Scientist: The target is GemA protein: MRYTKPKLIQLIHIAKSQFSMDEVSYRAMLERLTGKTSTKQMTITELMKVQTEMENKGFKNTAKGRHSPATAKAKVKSNIAHKIRATWINMAKQGLVRDSSETALNAWVRGIANPILARQNKPLALNVAALDDKMASLVLERLKKWQARGEK

The starting minibinder is: MSSSSSSEALRAELARLEANLARNEREQKAAAKKYGLSGGFEEMLEEAIAEYRRYIEELRRRLQ

Co-folded model of the target and the binder:
Amino acid sequence: MRYTKPKLIQLIHIAKSQFSMDEVSYRAMLERLTGKTSTKQMTITELMKVQTEMENKGFKNTAKGRHSPATAKAKVKSNIAHKIRATWINMAKQGLVRDSSETALNAWVRGIANPILARQNKPLALNVAALDDKMASLVLERLKKWQARGEK
Amino acid sequence: MSSSSSSEALRAELARLEANLARNEREQKAAAKKYGLSGGFEEMLEEAIAEYRRYIEELRRRLQ
Repeated sequence: MRYTKPKLIQLIHIAKSQFSMDEVSYRAMLERLTGKTSTKQMTITELMKVQTEMENKGFKNTAKGRHSPATAKAKVKSNIAHKIRATWINMAKQGLVRDSSETALNAWVRGIANPILARQNKPLALNVAALDDKMASLVLERLKKWQARGEK
Repeated sequence: MSSSSSSEALRAELARLEANLARNEREQKAAAKKYGLSGGFEEMLEEAIAEYRRYIEELRRRLQ
């Protein structure tokens, strides 16, 4: 499930309040990340950049600090998978990938990861969410390599 | 045990890796057709498979 623009804006405002950021620091962060000083002017992609940065600084989207440092570690693992998905979608917008669906992504992921997993005599991956951190990092690295070749 | 027993282990591993490679290639060819993936996709897959294929060739050489 993907967040809507209103939901992303809401989460960013909650995080600003939770961190007790003064307005100058908040606007500077927005400008640094997106080149814009207001969330109302941002695209979903730009709003996701801001939300990701706030999550990296320790913001949780729940009201209390229910998520421990161990949960933050699991969130980092989830962030690699999210980066893979985001990169895939951006490549589709760039015309490098015709089909941006999760099914197409998972097919490509299996092609990259499963020869390596088979050589290591490990269980084969069915989807991007099944990758451990090392394999997810390798898949992301290869996807970025592909993106770089297509931009040239 | 002799190098003959080691060779049998290598043959078993080679057979497993060859079967996995063949399956992976069939699946990726089907995916490329179905999803219309570009030549950059094919290059990245070929790079990943090339390392795997070189390892298989290494095992084959050790069995000759």

Colleague: All structures and binding effects here are computed, not measured, and may be mistaken.

Scientist: What verdict would you give Glu43→Pro with Leu45→Val, in the binder's second helix? The start has no reliable pose to assign contacts from.

Colleague: Neutral; predicted binding is about flat, so the start remains the running best. Pro43 grazes target Arg149, and Val45 rests on target Gly111 and Ile112, apparently to little effect.

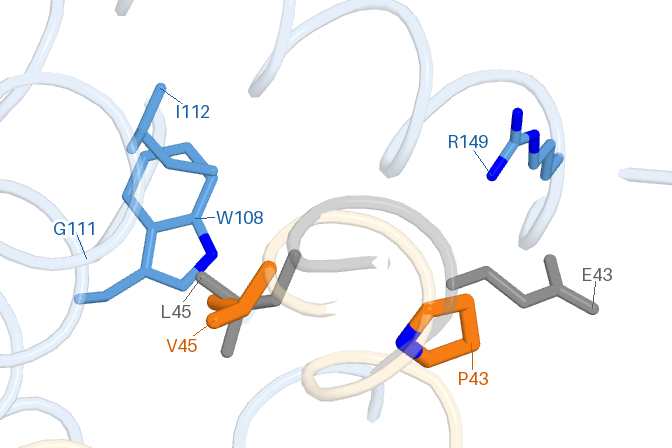
Glu43→Pro and Leu45→Val near target Gly111, Ile112 and Arg149, with old side chains gray, new ones orange and target residues blue. These views use one predicted model apiece and draw its polar contacts as dashes; the description keeps to bonds found in a majority of the models.

Scientist: Say we engineer Glu43→Ala and Met44→His into that helix, again with no earlier contacts to consult. Gain, loss, or no real change?

Colleague: A large predicted gain, and both carry forward. His44 nestles against target Trp108, Arg142, Lys145, Trp146 and Arg149, hydrogen-bonding to Glu151 and, through its backbone, Arg142. Ala43 only brushes target Glu151. A ring that both packs and hydrogen-bonds may suit this aromatic, charged patch, but neither substitution is tested alone.

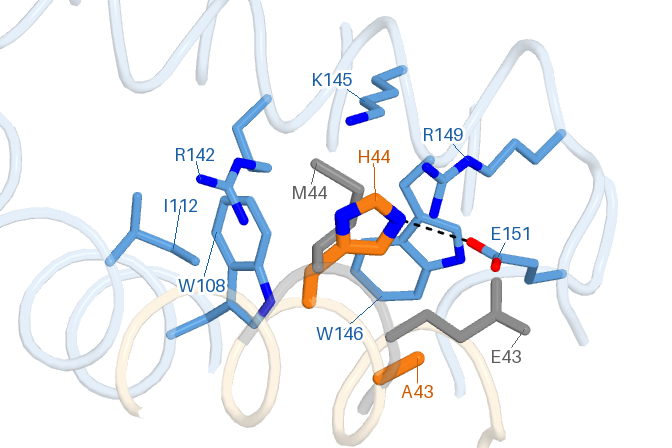
Glu43→Ala and Met44→His near target Trp108, Arg142, Trp146 and Glu151.

Scientist: Is Phe41→Val expected to keep, gain or lose binding? This second-helix ring touches target Trp88, Trp108 and Trp146.

Colleague: Likely to lose binding, heavily. No dependable pose emerges, probably because valine is too short to reach across those tryptophans.

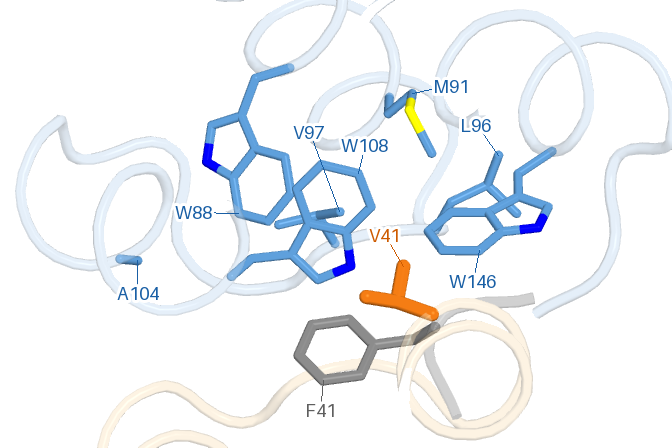
Phe41→Val with target Trp88, Trp108 and Trp146.

Scientist: How does Arg16→Lys with Ala43→Gly fare against the running best? Arg16, in the first helix, hydrogen-bonds to target Ala118's backbone and touches Asn121; Ala43 skims target Glu151.

Colleague: It fares far worse in the prediction. Lys16 bonds to target Asn121 instead, and Gly43 has no lasting contact. Binder Leu37 picks up target Trp88, but binder Gly39 and His44 lose their bonds to target Lys152 and Glu151. Glycine may loosen the helix, though lysine could share the blame.

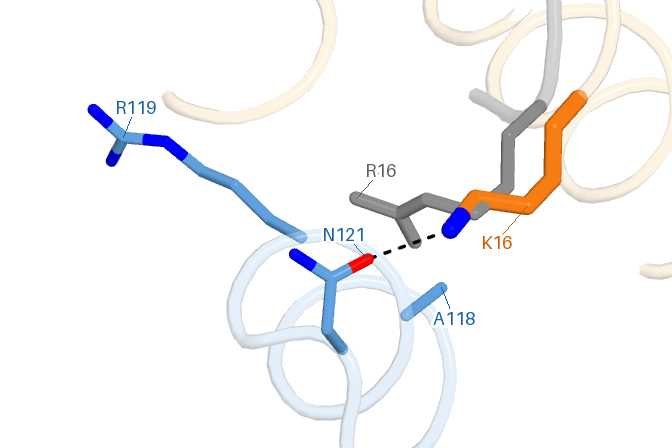
Arg16→Lys near target Ala118 and Asn121.

Scientist: Where does Glu47→Gln with Tyr55→Arg land relative to the running best? On the second helix, Glu47 forms salt bridges with target Arg142, Lys145 and Arg149, while Tyr55 leans on target Arg119.

Colleague: Far below it, with no convincing predicted pose. Removing a negative charge and adding a positive one plausibly both work against this basic surface.

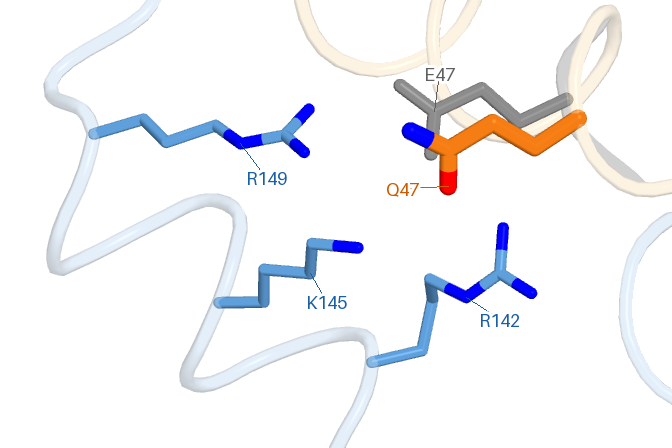
Glu47→Gln overlaid on the earlier pose, near target Arg142, Lys145 and Arg149.

Scientist: Would Arg16→Val with Tyr55→Phe bind less or more avidly? The old residues contact target Ala118, Asn121 and Arg119.

Colleague: Much less avidly, by prediction, and its placement is uncertain. Valine cannot make arginine's side-chain hydrogen bond and phenylalanine lacks the hydroxyl; either might matter.

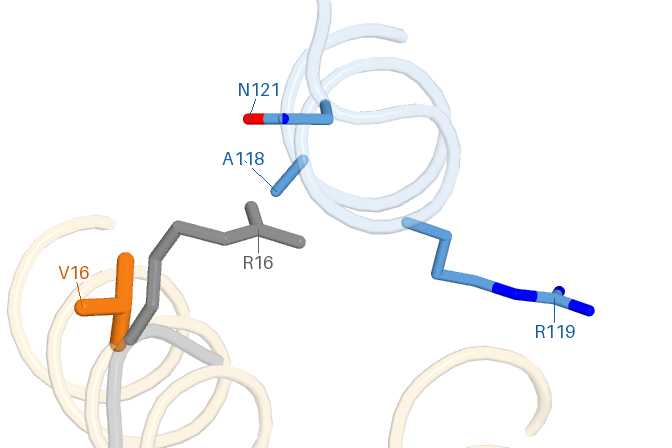
Arg16→Val overlaid on the earlier pose, near target Ala118 and Asn121.

Scientist: What is your verdict on Glu51→Trp? This second-helix glutamate pairs with target Arg142.

Colleague: Unfavourable; predicted binding falls sharply, leaving no trustworthy pose. The likely cost is trading a salt bridge for a bulky, uncharged ring.

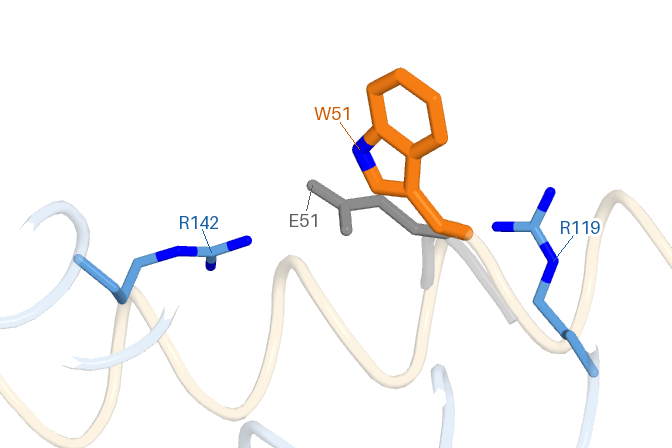
Glu51→Trp overlaid on the earlier pose, near target Arg119 and Arg142.

Scientist: Say we introduce Glu27→Asp and Leu37→Phe. First-helix Glu27 grazes target Arg110, and Leu37, in the loop, lies against target Arg98. Gain, loss, or no change?

Colleague: A predicted gain, and both join the running best. Phe37 sits among target Trp88, Val97, Trp108 and Trp146, which plausibly suit an aromatic ring; Asp27 has no persistent contact. Binder Asn24 and Lys34 gain bonds to target Gly111 and Arg98, while contacts with target Asn121, Thr103 and Lys152 lapse.

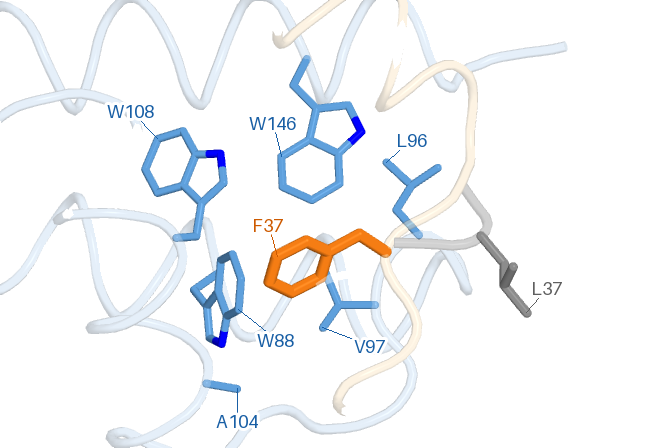
Leu37→Phe, with the old binder overlaid on the new pose, among target Trp88, Val97, Trp108 and Trp146.

Scientist: Should Tyr35→Lys with His44→Phe keep, gain or lose binding? Tyr35, ending the first helix, pairs backbones with target Arg98 and Asp99 and covers Asp99, Ala104 and Ala107. His44 now bonds to target Trp108 and touches Arg142 and Trp146.

Colleague: Likely to lose a great deal, with no clear pose. Phenylalanine cannot replace histidine's hydrogen bond, and lysine probably covers the alanines poorly.

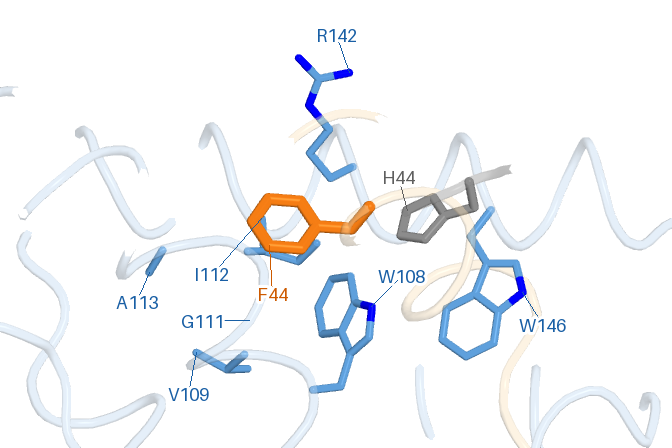
His44→Phe overlaid on the earlier pose, near target Trp108, Arg142 and Trp146.

Scientist: How does Asn24→Met with Tyr35→Arg fare? First-helix Asn24 bonds to target Gly111's backbone and fits against Gly111 and Pro115; Tyr35 covers that same alanine patch.

Colleague: Far worse, as modelled, with no settled placement. Losing the short amide, putting charge over the alanines, or both could explain it.

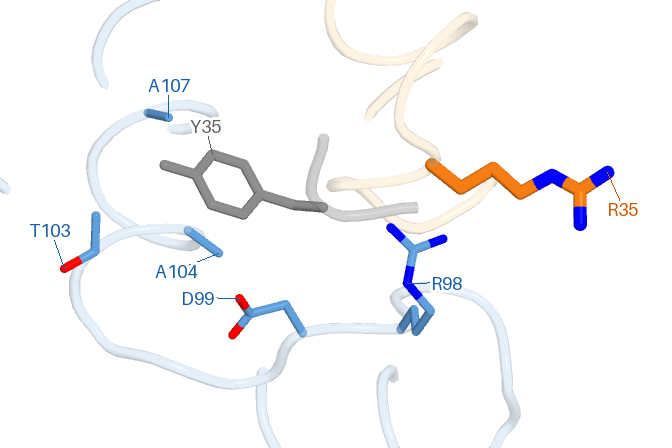
Tyr35→Arg overlaid on the earlier pose, near target Asp99, Ala104 and Ala107.

Scientist: Where does Phe37→Leu alone land? It removes the ring touching target Trp88, Val97, Trp108 and Trp146.

Colleague: Far below the running best in predicted binding. Leucine retains only Trp88 of those four. Binder Asn24 and Lys34 lose their bonds, although contacts with target Lys152, Lys145 and Gly111 appear elsewhere. Since binder Asp27 stays, this isolates the value of Phe37, which probably fills the tryptophan cluster more fully.

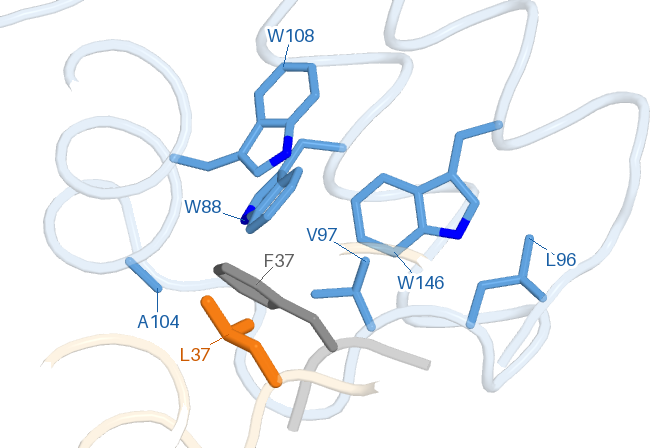
Phe37→Leu among target Trp88, Val97, Trp108 and Trp146.

Scientist: Would Asn20→Gly with Asn24→Asp bind less or more avidly? In the first helix, Asn20 touches target Ala118, and Asn24 bonds to target Gly111.

Colleague: Far less avidly is the prediction, without a reliable pose. Glycine may weaken the helix, and aspartate's side chain cannot donate a hydrogen bond to a backbone carbonyl.

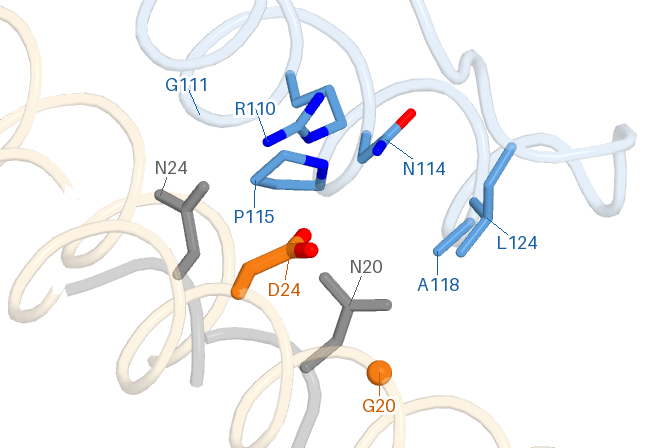
Asn20→Gly and Asn24→Asp with target Gly111, Pro115 and Ala118.

Scientist: What verdict goes to Phe37→Ile with Phe41→Tyr? Both rings meet target Trp108 and Trp146, and Phe37 also reaches target Trp88 and Val97.

Colleague: Unfavourable; computed binding drops steeply and the pose is unresolved. Branched isoleucine may fit poorly, or tyrosine's hydroxyl may be costly to bury.

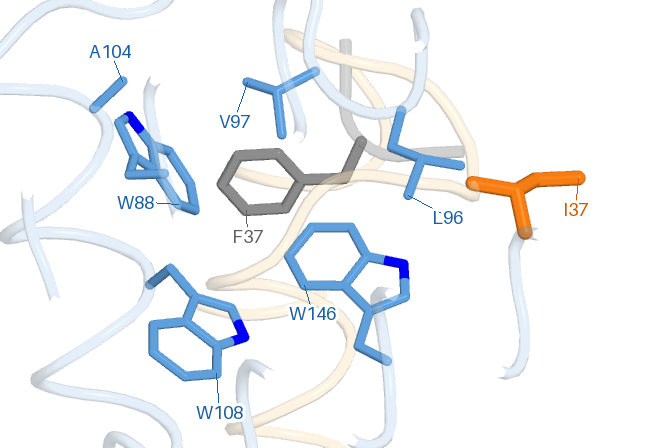
Phe37→Ile overlaid on the earlier pose, among target Trp88, Trp108 and Trp146.

Scientist: Suppose we make Asn24→Glu and Gln28→Tyr. Both first-helix amides touch target Gly111, bonding to the backbone of target Gly111 and Ala107 respectively. Gain, loss, or no change?

Colleague: A large predicted loss, with no credible pose. The helices seem to approach closely here, perhaps leaving little room for extra bulk or charge.

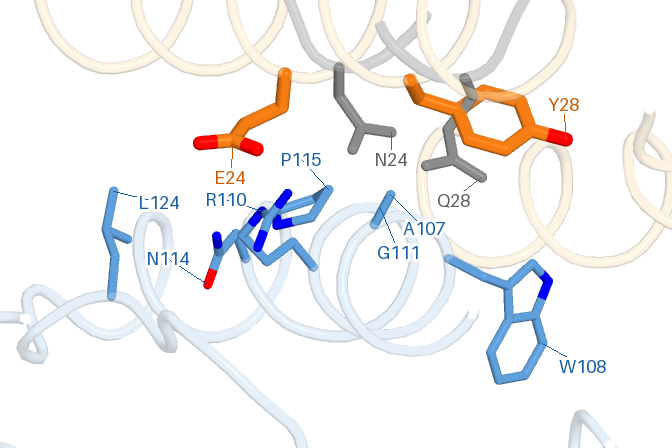
Asn24→Glu and Gln28→Tyr with target Ala107, Gly111 and Pro115.

Scientist: Is Asn20→His expected to keep, gain or lose binding? The asparagine rests on target Ala118.

Colleague: Likely to gain binding, and it becomes the running best. His20 still meets target Ala118, while binder His44 adds packing against target Trp108. The ring may seat the binder more snugly, though the contacts explain little.

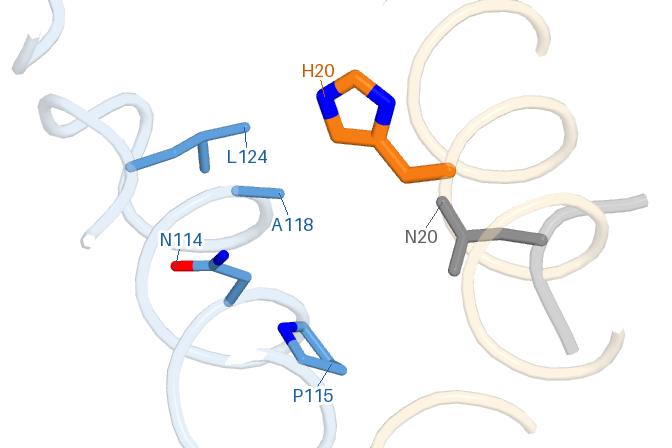
Asn20→His near target Pro115 and Ala118.

Scientist: How does Leu59→Ile fare? It lies late in the second helix, without consistent target contact.

Colleague: It fares far worse in the prediction. Ile59 also stays clear of the target, and binder Glu51 even gains a salt bridge with target Arg119. The contacts do not explain this; isoleucine's branching might disturb the binder's own fold.

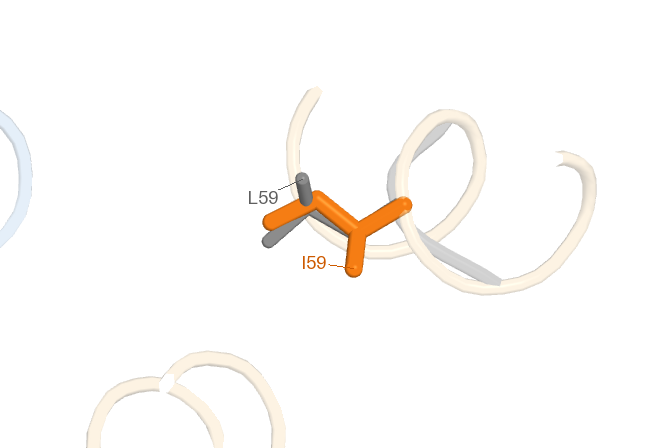
Leu59→Ile, with no target residue close enough to draw.

Scientist: Where does Arg16→Pro with Gln28→Ile land? The old residues bond to the backbone of target Ala118 and Ala107 respectively, and Gln28 touches target Gly111.

Colleague: Far below the running best, as computed. Pro16 has no stable contact, Ile28 keeps target Gly111 but loses the bond, and binder Tyr35 slips off target Ala107. The missing hydrogen bonds probably hurt, and proline may distort the helix.

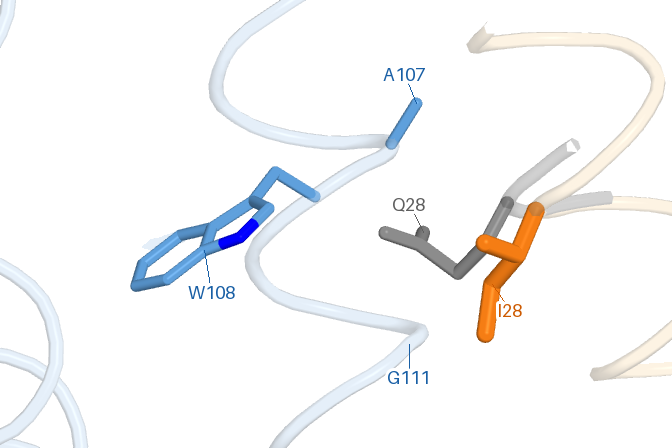
Gln28→Ile near target Ala107, Trp108 and Gly111.

Scientist: Would Arg16→Leu with Phe37→Leu bind less or more avidly? Arg16 bonds to target Ala118, and Phe37 occupies the target's tryptophan cluster.

Colleague: Much less avidly, by prediction, with no firm pose. Phe37→Leu is already damaging alone, so this says little about binder position 16.

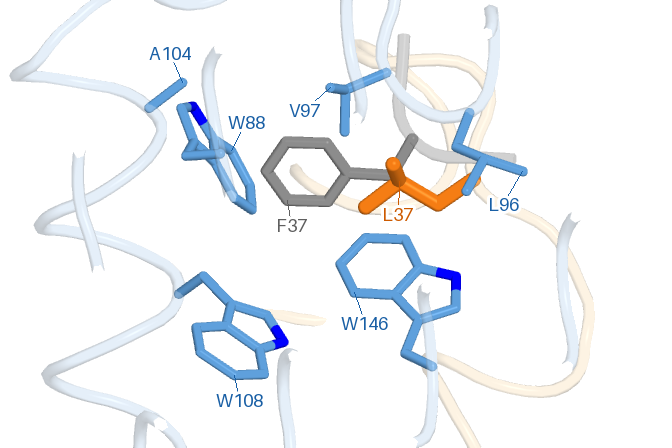
Phe37→Leu with target Trp88, Val97, Trp108 and Trp146.

Scientist: What verdict would you give Ala43→Glu with His44→Met, restoring the starting residues? Ala43 now touches target Arg149; His44 bonds to target Trp108 and presses against it, Arg142 and Trp146.

Colleague: Unfavourable; predicted binding goes down. Glu43 still touches target Arg149 and Met44 keeps both tryptophans, but the hydrogen bond and the packing against target Arg142 disappear. Binder Glu51 gains a salt bridge to that arginine, apparently not enough to compensate. This hints that histidine's polar ring matters, without isolating it.

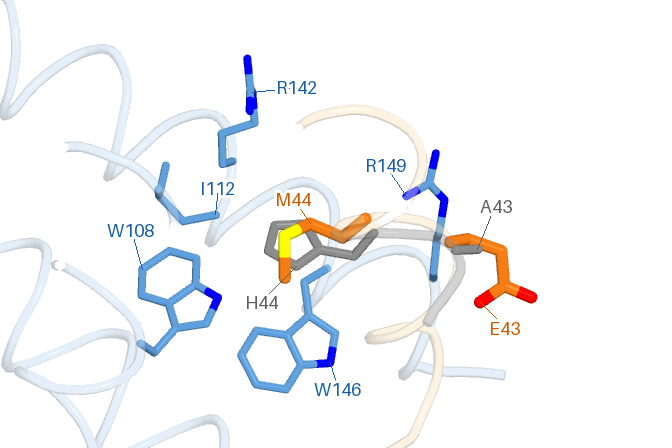
Ala43→Glu and His44→Met near target Trp108, Arg142, Trp146 and Arg149.

Scientist: Which design is best overall?

Colleague: The one carrying Asn20→His, Glu27→Asp, Leu37→Phe, Glu43→Ala and Met44→His. It has a confidently modelled interface and is predicted to bind far better than the start: MSSSSSSEALRAELARLEAHLARNERDQKAAAKKYGFSGGFEAHLEEAIAEYRRYIEELRRRLQ

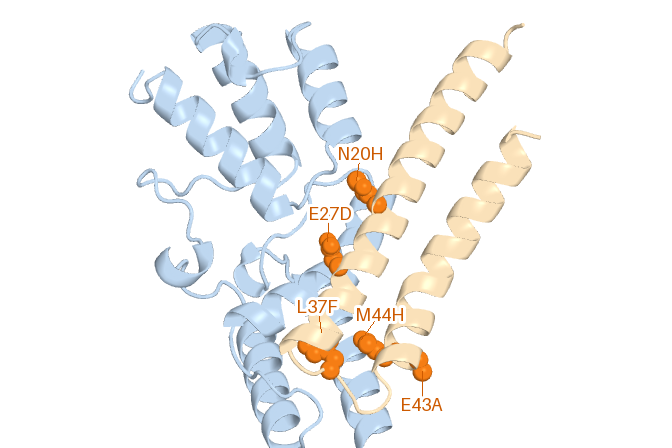
The final complex, with the target pale blue, the binder pale orange and side chains differing from the start as orange spheres.

Scientist: So what does this target want from a binder?

Colleague: The predictions favour phenylalanines at binder positions 37 and 41 against target Trp108 and Trp146, with the former also reaching Trp88, and histidine at binder position 20 beside target Ala118. Single substitutions support all three.

Paired substitutions give less direct support to the rest. They favour binder His44 for packing and hydrogen bonding, with Ala43 beside it, and binder Tyr35 over target Ala104 and Ala107. They also favour hydrogen-bond donors, binder Arg16, Asn24 and Gln28, along the target's backbone, and acidic binder Glu47 facing target Arg149.

The predictions discourage aliphatic replacements for the phenylalanines and tryptophan in place of binder Glu51. More tentatively, they discourage glycine or proline within the helices and added positive charge near the target's arginines. Even binder Leu59, away from the interface, is favoured over its isomer isoleucine.